Side-chain substitutions in a nanobody designed against a DUF3862 protein

The target is a DUF3862 domain-containing protein from Paenibacillus, possibly a single domain of it: MESPSGNTGSAEKVEITKEKYDKINNGMTYKEIIKIVGGKGETITETGEEGSDLHGIGVMYRGKGEVGASATFIFVGDKLQAKSQFGLQ

The binder is a nanobody (VHH), numbered sequentially along its chain, and starts as: QVQLQESGGGLVQAGGSLRLSCAVSGITSNIDNAYWYRQAPGKQRELVAIILSSGYAFYADSAKGRFTISRDNTKNTVYLQMDNLKPEDTAVYYCNAQYRGRDYWGQGTQVTVSS

Modelled complex:
């Protein structure tokens, strides 16, 4: 019998759902995607000089769904150019 | 109907090379973006390399300097050249290609790197 539930203080959620993934479209900025998902993802690749039209980053979010579900977003010049996902629900 | 078939996997000693191919059939225009993923036994599937329709390529840190993704639009084929292979590269490698707004996946090709 018991026990009291603790309210632990983490509010950050960085998981992505298929619904959120489907709202993200080419041409969006990373800042816009952060607002949709609720936080930054993990940068998994980066090339070029920050601020240039050729600066590229790839960002991964883990997600809800199958084991290992995730999404990857590729930005060039701070504009989304590609997205891919595995297993999201 | 769009189909992807990976090939080129096999057994190779550490330090060796393999070239993977992903042939895309059932299309009448170029593939959009393409990706190589891999999955080792008991591990989560992870991205290896990406090539955009523009030809721009990106690599996970584990692949940089050793792997090269490329594409040949006249053959509707995406390649992954893998050099200086290590035992930790042992995995099933999957091709993911995008065409007319849809994603397609191959069944994978096994790469085994022995020490």
């Amino acid at each position: 019998m018991e026990s009291p539930s603790g309210n632990t203080g983490s509010a950050e959620k960085v998981e992505i759902t298929k619904e959120k993934y489907d709202k993200i479209n080419n041409g969006m900025t990373y800042k816009e995607i952060i607002k949709i998902v609720g936080g930054k993802g993990e940068t998994i690749t980066e090339t070029g000089e920050e601020g240039s039209d050729l600066h590229g980053i790839g960002v991964m979010y883990r997600g809800k769904g199958e084991v290992g579900a995730s999404a990857t977003f590729i930005f060039v010049g701070d504009k989304l150019q590609a997205k891919s996902q595995f297993g999201l629900q | 109907q769009v189909q992807l078939q990976e090939s080129g996997g096999g057994l190779v000693q550490a330090g060796g090379s393999l070239r993977l191919s992903c042939a895309v059939s059932g299309i009448t225009s170029n593939i959009d973006n393409a990706y190589w993923y891999r999955q080792a036994p008991g591990k989560q599937r992870e991205l290896v390399a990406i090539i955009l329709s523009s030809g721009y390529a990106f690599y996970a840190d584990s692949a940089k300097g050793r792997f090269t993704i490329s594409r040949d639009n006249t053959k509707n084929t995406v390649y992954l050249q893998m050099d200086n292979l290590k035992p930790e590269d042992t995995a099933v490698y999957y091709c993911n290609a995008q065409y007319r707004g849809r994603d397609y996946w191959g069944q994978g090709t096994q790469v085994t790197v022995s020490s």

All structures and binding outcomes here come from computation, not from experiment.

Trial 1. L52Y+Y59P is predicted to bind far more loosely than the template, meaning the best design so far, here the starting nanobody. Both positions are in CDR2, where L52 grazes target I74, V76, Q81 and A82, and the backbone of Y59 hydrogen-bonds to target T45. The variant cannot be placed reliably on the target, so this trial does not show which substitution is responsible.

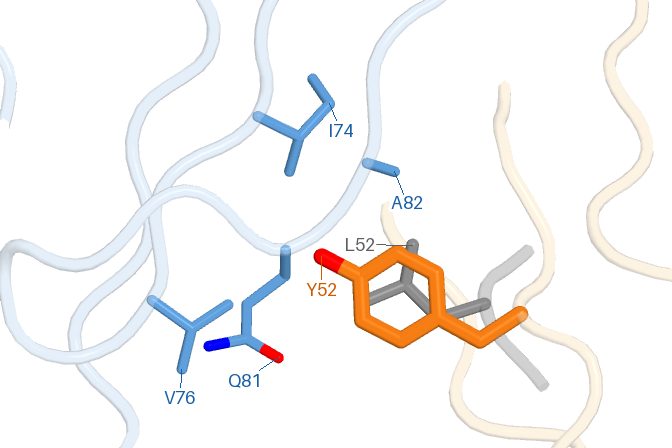
L52Y beside target I74, V76, Q81 and A82, with the old side chain in gray, the new one in orange and the target's residues in blue. Dashes in these pictures mark polar contacts in a single prediction; the description keeps to bonds found in a majority of the models.

Trial 2. Y59P alone is predicted to be neutral for binding, and the template stays. Proline keeps the backbone hydrogen bond to target T45, presumably through its carbonyl, since it has no amide hydrogen. Binder D61 adds a main-chain bond to target I44. The tyrosine side chain seems dispensable, which casts suspicion on L52Y in trial 1.

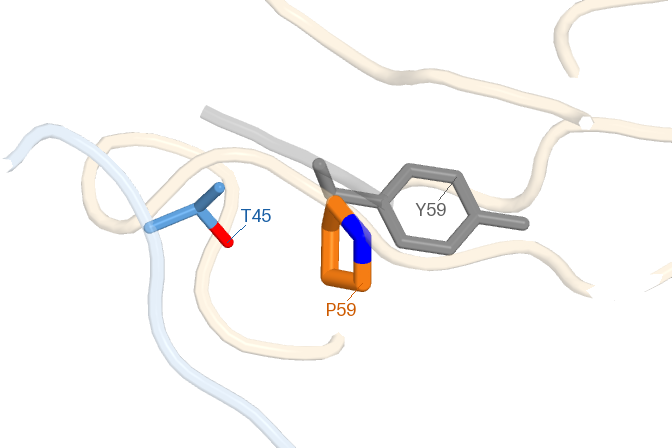
Y59P beside target T45.

Trial 3. Following Y56N, the modelled complex shows essentially unchanged binding. In CDR2, Y56 lies against target L54 and V76 and hydrogen-bonds to the backbone of L54, a loop residue. The shorter asparagine makes no lasting contact, and binder F58 loses touch with target T47. The tyrosine's contacts apparently contribute little, but the substitution offers no advantage and is not kept.

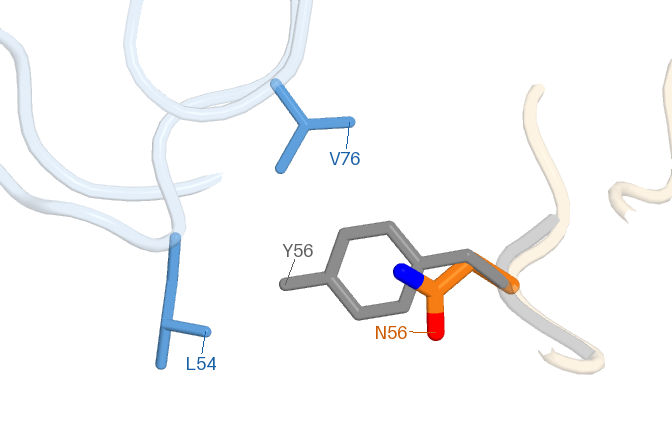
Y56N with target L54 and V76.

Trial 4. Variant Q98N has higher predicted affinity and becomes the template. This CDR3 substitution shortens the side chain by one methylene while preserving its amide and the hydrogen bond to the backbone of target K83. New hydrogen bonds appear elsewhere, from binder Y37 to target T72 and from binder D103 to the target's helical residue Y21. The shorter link may let the nanobody settle more closely against the target.

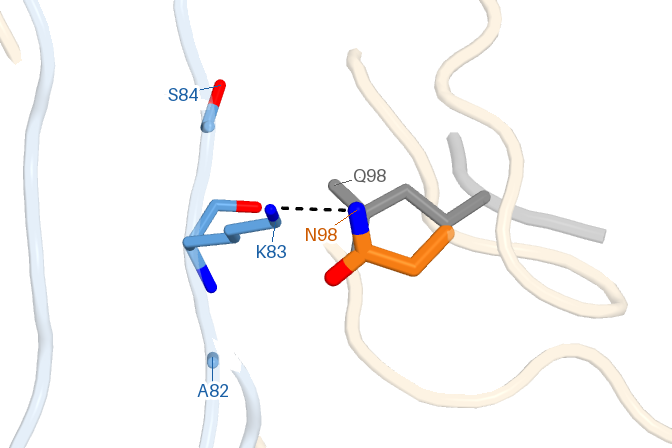
Q98N alongside target A82, K83 and S84.

Trial 5. With L52F, the binder is expected to be looser than the template. Leucine rests against target Q81, whereas phenylalanine also reaches target I74, V76 and A82. Binder Y35, F58 and D61 pick up contacts with target A82, I57 and T45, respectively, while F58 leaves target V76. These broader contacts do not explain the decline. The rigid ring may be too bulky to fit without disturbing its neighbors, and leucine stays.

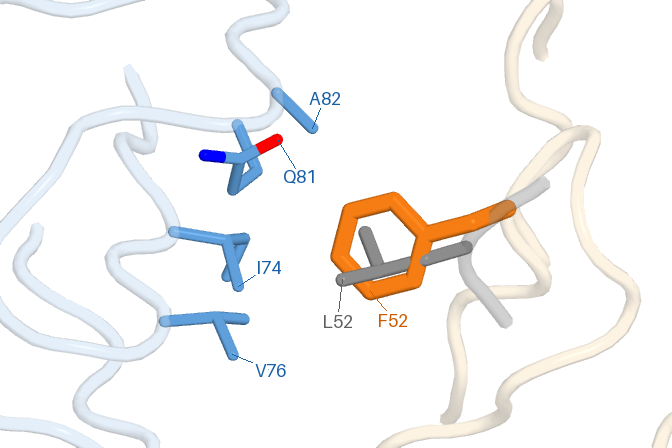
L52F among target I74, V76, Q81 and A82.

Trial 6. L52P is a large predicted loss for binding and is discarded. Proline only brushes target Q81 and A82. Binder Y35, Y37 and K64 find new contacts, but Y37 loses its hydrogen bond to target T72, and binder L47 and Y56 part from target I44 and L54. Proline restricts the backbone, so it may distort CDR2 and shift the wider interface.

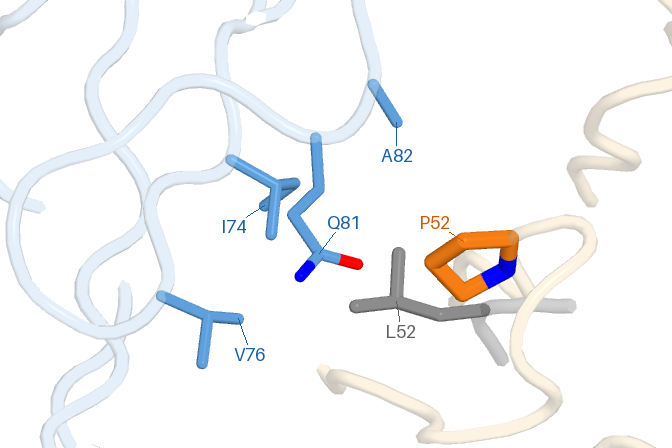
L52P with target I74, V76, Q81 and A82.

Trial 7. Following F58L, the complex shows improved binding in the prediction, and this variant becomes the template. The CDR2 phenylalanine sits on target strand residues T45, T47, G56, I74 and V76. Leucine covers much the same patch, exchanging V76 for I57, and binder Y56 gains a hydrogen bond to the backbone of target G56. A smaller, branched hydrophobic side chain probably fits this surface better and lets CDR2 draw closer.

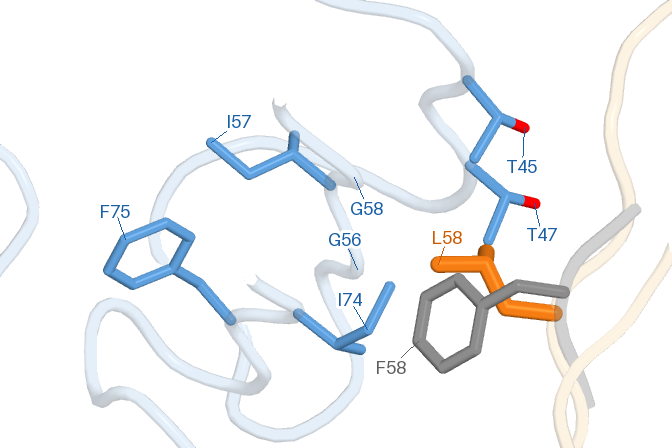
F58L against target T45, T47, G56, I57, G58, I74 and F75.

Trial 8. Variant Y35Q has lower predicted affinity than the template and is dropped. In CDR1, Y35 leans on target S84 and hydrogen-bonds to the backbone of target K83. Glutamine instead bonds to S84, while framework residue Y37 loses its bonds to target T72 and S84. Binder D103 and W105 make new contacts along target S84 and Q85, evidently without compensating. A flexible amide seems a poor replacement for the ring's broad surface.

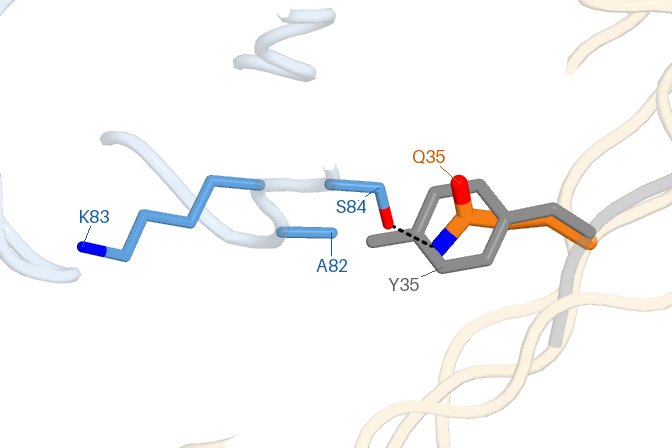
Y35Q beside target A82, K83 and S84.

Trial 9. N33R+Y35E is expected to bind far more loosely, leaving the template in place. In CDR1, arginine keeps the contact that N33 makes with target A82, but its hydrogen bond goes to the backbone of target K83 instead of Q81. Glutamate, like glutamine before it, bonds to target S84. Binder Y37, Y56 and N96 lose their bonds to target T72, G56 and S84, respectively. Removing the ring and bringing charges into the interface could both be costly, though the effects cannot be separated.

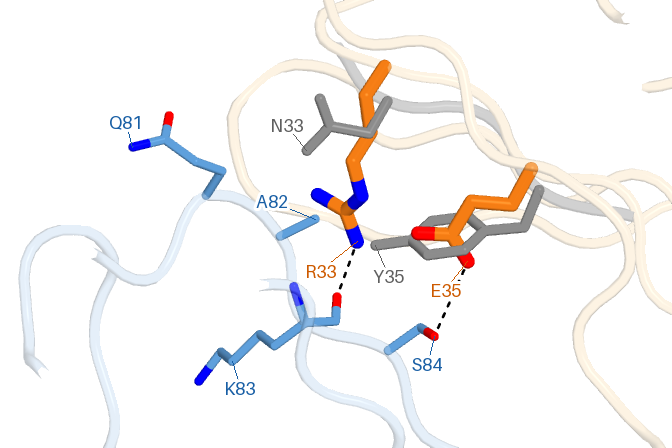
N33R+Y35E along target Q81, A82, K83 and S84.

Trial 10. N33L+N98Y is a large computed loss for binding and is not kept. L33 still touches target A82, but its side chain cannot hydrogen-bond, and the link to the Q81 backbone disappears. Y98 gives up the bond to the K83 backbone and finds no stable partner. Binder Y37, L58 and W105 also lose their interactions with target T72, T45 and Q85. Small amides appear to suit this strand's exposed backbone, although either substitution could dominate the result.

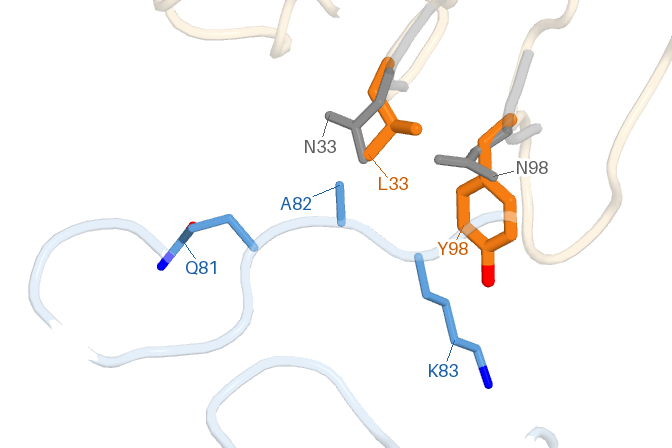
N33L+N98Y along target Q81, A82 and K83.

Trial 11. Following L58D+N98R, the complex shows severely impaired binding in the prediction, and the template stands. No dependable binding orientation emerges, so the new contacts are unknown. Aspartate puts a charge where leucine meets nonpolar groups such as target I57 and I74, and arginine is much longer than the asparagine that bonds to target K83. Either mismatch might be enough.

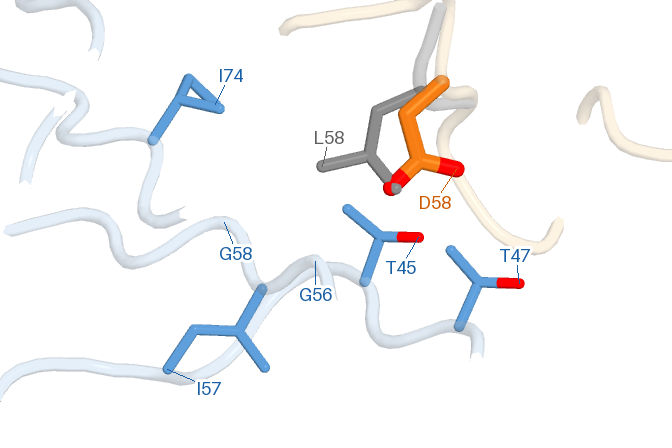
L58D, with the variant overlaid on the template's pose, near target T45, T47, G56, I57, G58 and I74.

Trial 12. Variant Y35F has predicted affinity similar to the template's, and tyrosine is retained. Removing the hydroxyl removes the hydrogen bond to the backbone of target K83, but the ring lies against both K83 and S84, and binder Y37 adds a close contact with S84. Set beside Y35Q, this suggests that the aromatic ring matters more than the hydrogen bond.

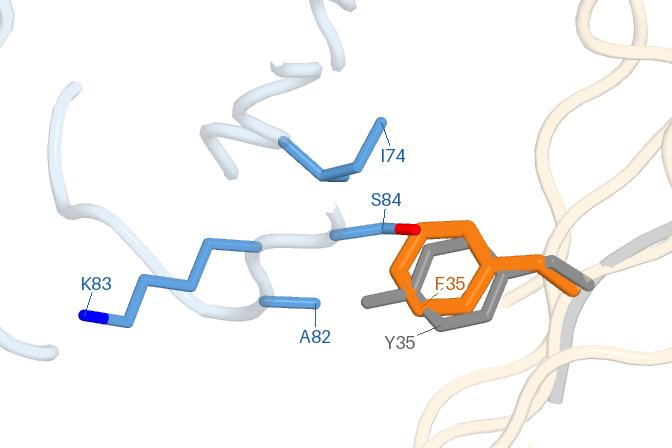
Y35F with target I74, A82, K83 and S84.

Trial 13. With Y56I+Y59R, the binder is expected to be looser than the template, which is kept. Isoleucine loses the tyrosine's hydrogen bonds to the backbones of target L54 and G56 and only skims target V76. R59 preserves the backbone bond to target T45, and binder W105 gains contact with target Q85. Both positions tolerated a change on the starting design, so the cause is uncertain: isoleucine's branching, arginine's charge or the loss of the more recent G56 bond could each contribute.

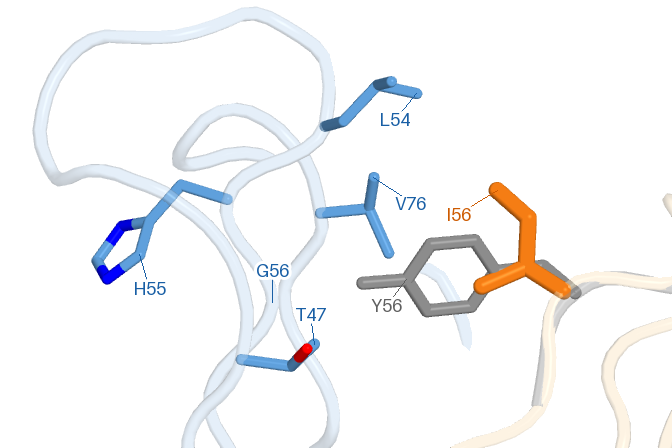
Y56I near target T47, L54, H55, G56 and V76.

Trial 14. N33L+D103H is a large predicted loss for binding and is set aside. In the template, N33 hydrogen-bonds to the backbone of target Q81, and D103 in CDR3 bonds to target Y21. The variant has no well-defined placement in which to inspect contacts. N33L also features in the large decline of trial 10, making it a suspect, but it is never tested alone.

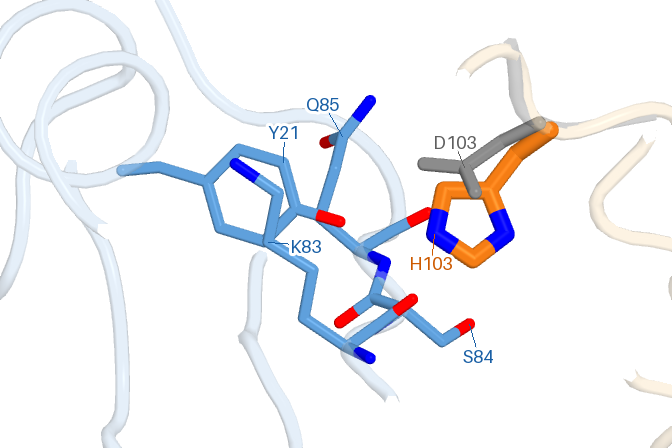
D103H, with the variant overlaid on the template's pose, near target Y21, K83, S84 and Q85.

Trial 15. Following L58A+N98M, the modelled complex shows greatly impaired binding, and neither substitution is kept. Alanine retains only a faint contact with target T47 from the patch that leucine covers. Methionine touches target K83 without the asparagine's hydrogen bond. Binder Y56 loses its bonds to target L54 and G56, while binder Y35 gains contact with target A82. An underfilled patch and a missing polar link are both plausible causes.

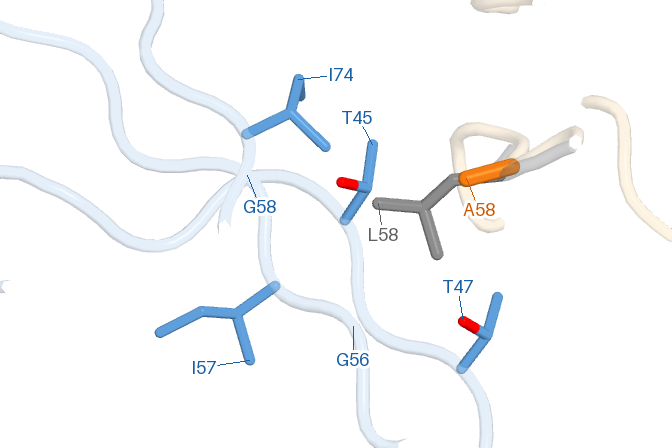
L58A opposite target T45, T47, G56, I57, G58 and I74.

Trial 16. Variant I50T+L58D has far lower predicted affinity than the template and is discarded. Both original CDR2 side chains contact target I74, and both replacements are smaller and more polar. As with the earlier variant containing L58D, no reliable complex is obtained. Stripping the hydrophobic cover from I74 is a likely explanation, though the share of each substitution is unknown.

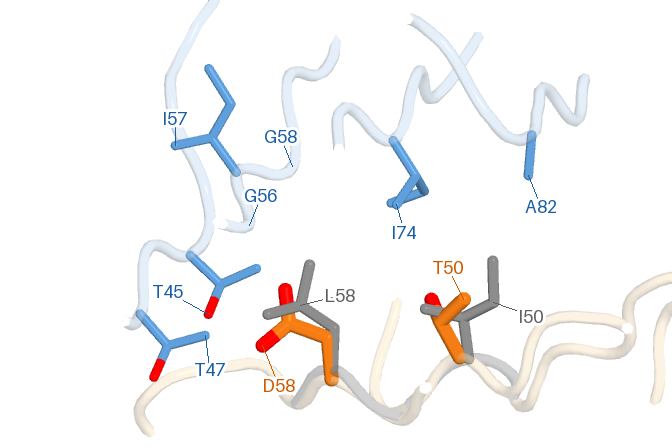
I50T+L58D, with the variant overlaid on the template's pose, near target T45, T47, G56, I57, G58, I74 and A82.

Trial 17. L52Y alone is expected to make the binder far looser, so leucine remains. The template has L52 against target Q81, whereas the tyrosine variant cannot be positioned with any certainty. This supports L52Y as the main problem in trial 1. Phenylalanine already seems too bulky here, and an added hydroxyl may worsen the crowding or be buried without a partner.

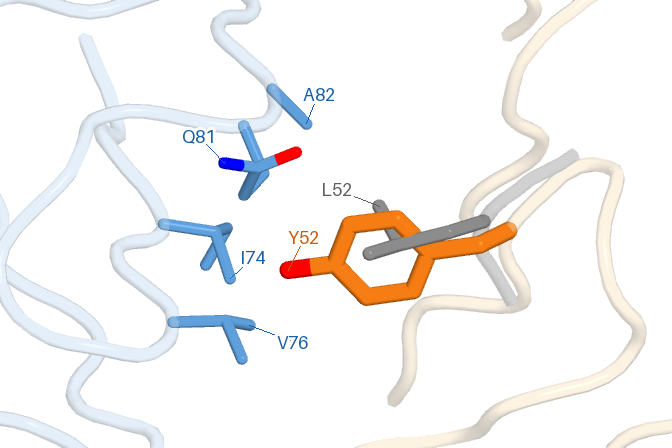
L52Y beside target I74, V76, Q81 and A82.

Trial 18. Y56M+D103L is a predicted gain for binding and becomes the template. Methionine keeps the contact with target V76 but gives up the tyrosine's contact with target L54 and its backbone bonds to L54 and G56. Leucine trades the aspartate's bond to target Y21 for a close fit against target S84 and Q85. Nonpolar contact may be worth more here than hydrogen bonds that compete with water, but neither substitution can be credited alone.

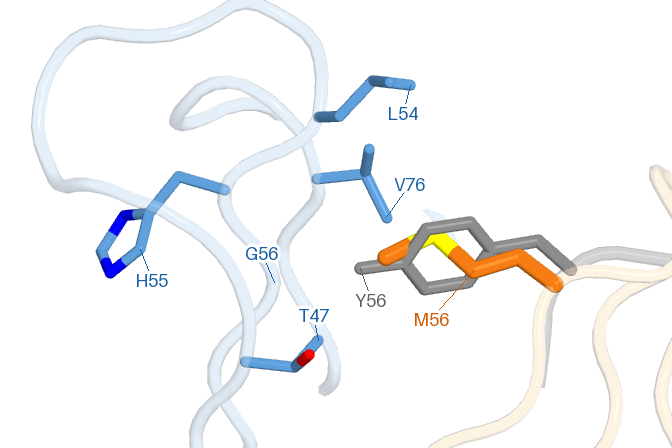
Y56M near target T47, L54, H55, G56 and V76.

The best design overall carries Y56M+F58L+Q98N+D103L. It is predicted to bind far better than the starting nanobody, with a confidently modelled interface. Its sequence is: QVQLQESGGGLVQAGGSLRLSCAVSGITSNIDNAYWYRQAPGKQRELVAIILSSGMALYADSAKGRFTISRDNTKNTVYLQMDNLKPEDTAVYYCNANYRGRLYWGQGTQVTVSS

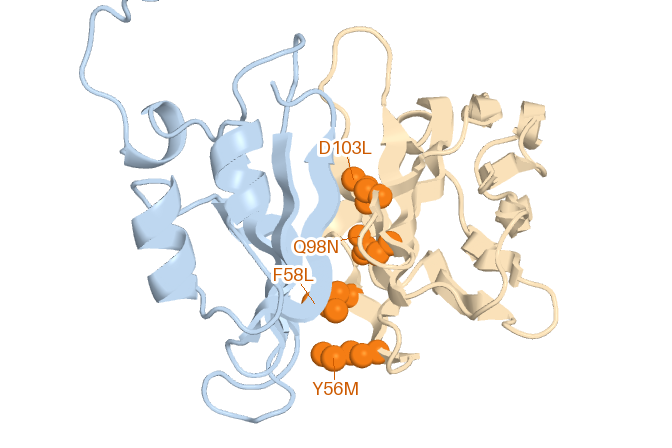
The whole final complex, with the target in pale blue, the binder in pale orange and the side chains that differ from the start as orange spheres.

The predictions favor a binder that engages the target's strands in two main areas. Around target I74, CDR2 is best served by medium-sized aliphatic side chains: isoleucine at 50, leucine at 52 and leucine at 58, the last extending over target T45, T47, G56 and I57. Position 56 is more permissive, with methionine against target V76 in the best design. Position 59 bonds to target T45 through its backbone and tolerates even proline.

Along target Q81 to Q85, the predictions favor small amides and an aromatic ring. Binder N33 and N98 hydrogen-bond to the backbones of target Q81 and K83, and tyrosine or phenylalanine at 35 covers target S84. Leucine at 103 adds contact with S84 and Q85, though its benefit is seen only together with M56. Binder Y37 bonds to target T72 and S84, N96 to S84, and W105 to the Q85 backbone. These residues are never varied, nor are framework Q44, R45, L47 and K64, which meet target G68, F86, I44 and E46.

The predictions argue against aromatic rings or proline at 52, and against exchanging the ring at 35 for a flexible polar side chain. On the weaker evidence of paired substitutions, they also discourage alanine or aspartate at 58, threonine at 50, and larger replacements for the asparagines at 33 and 98.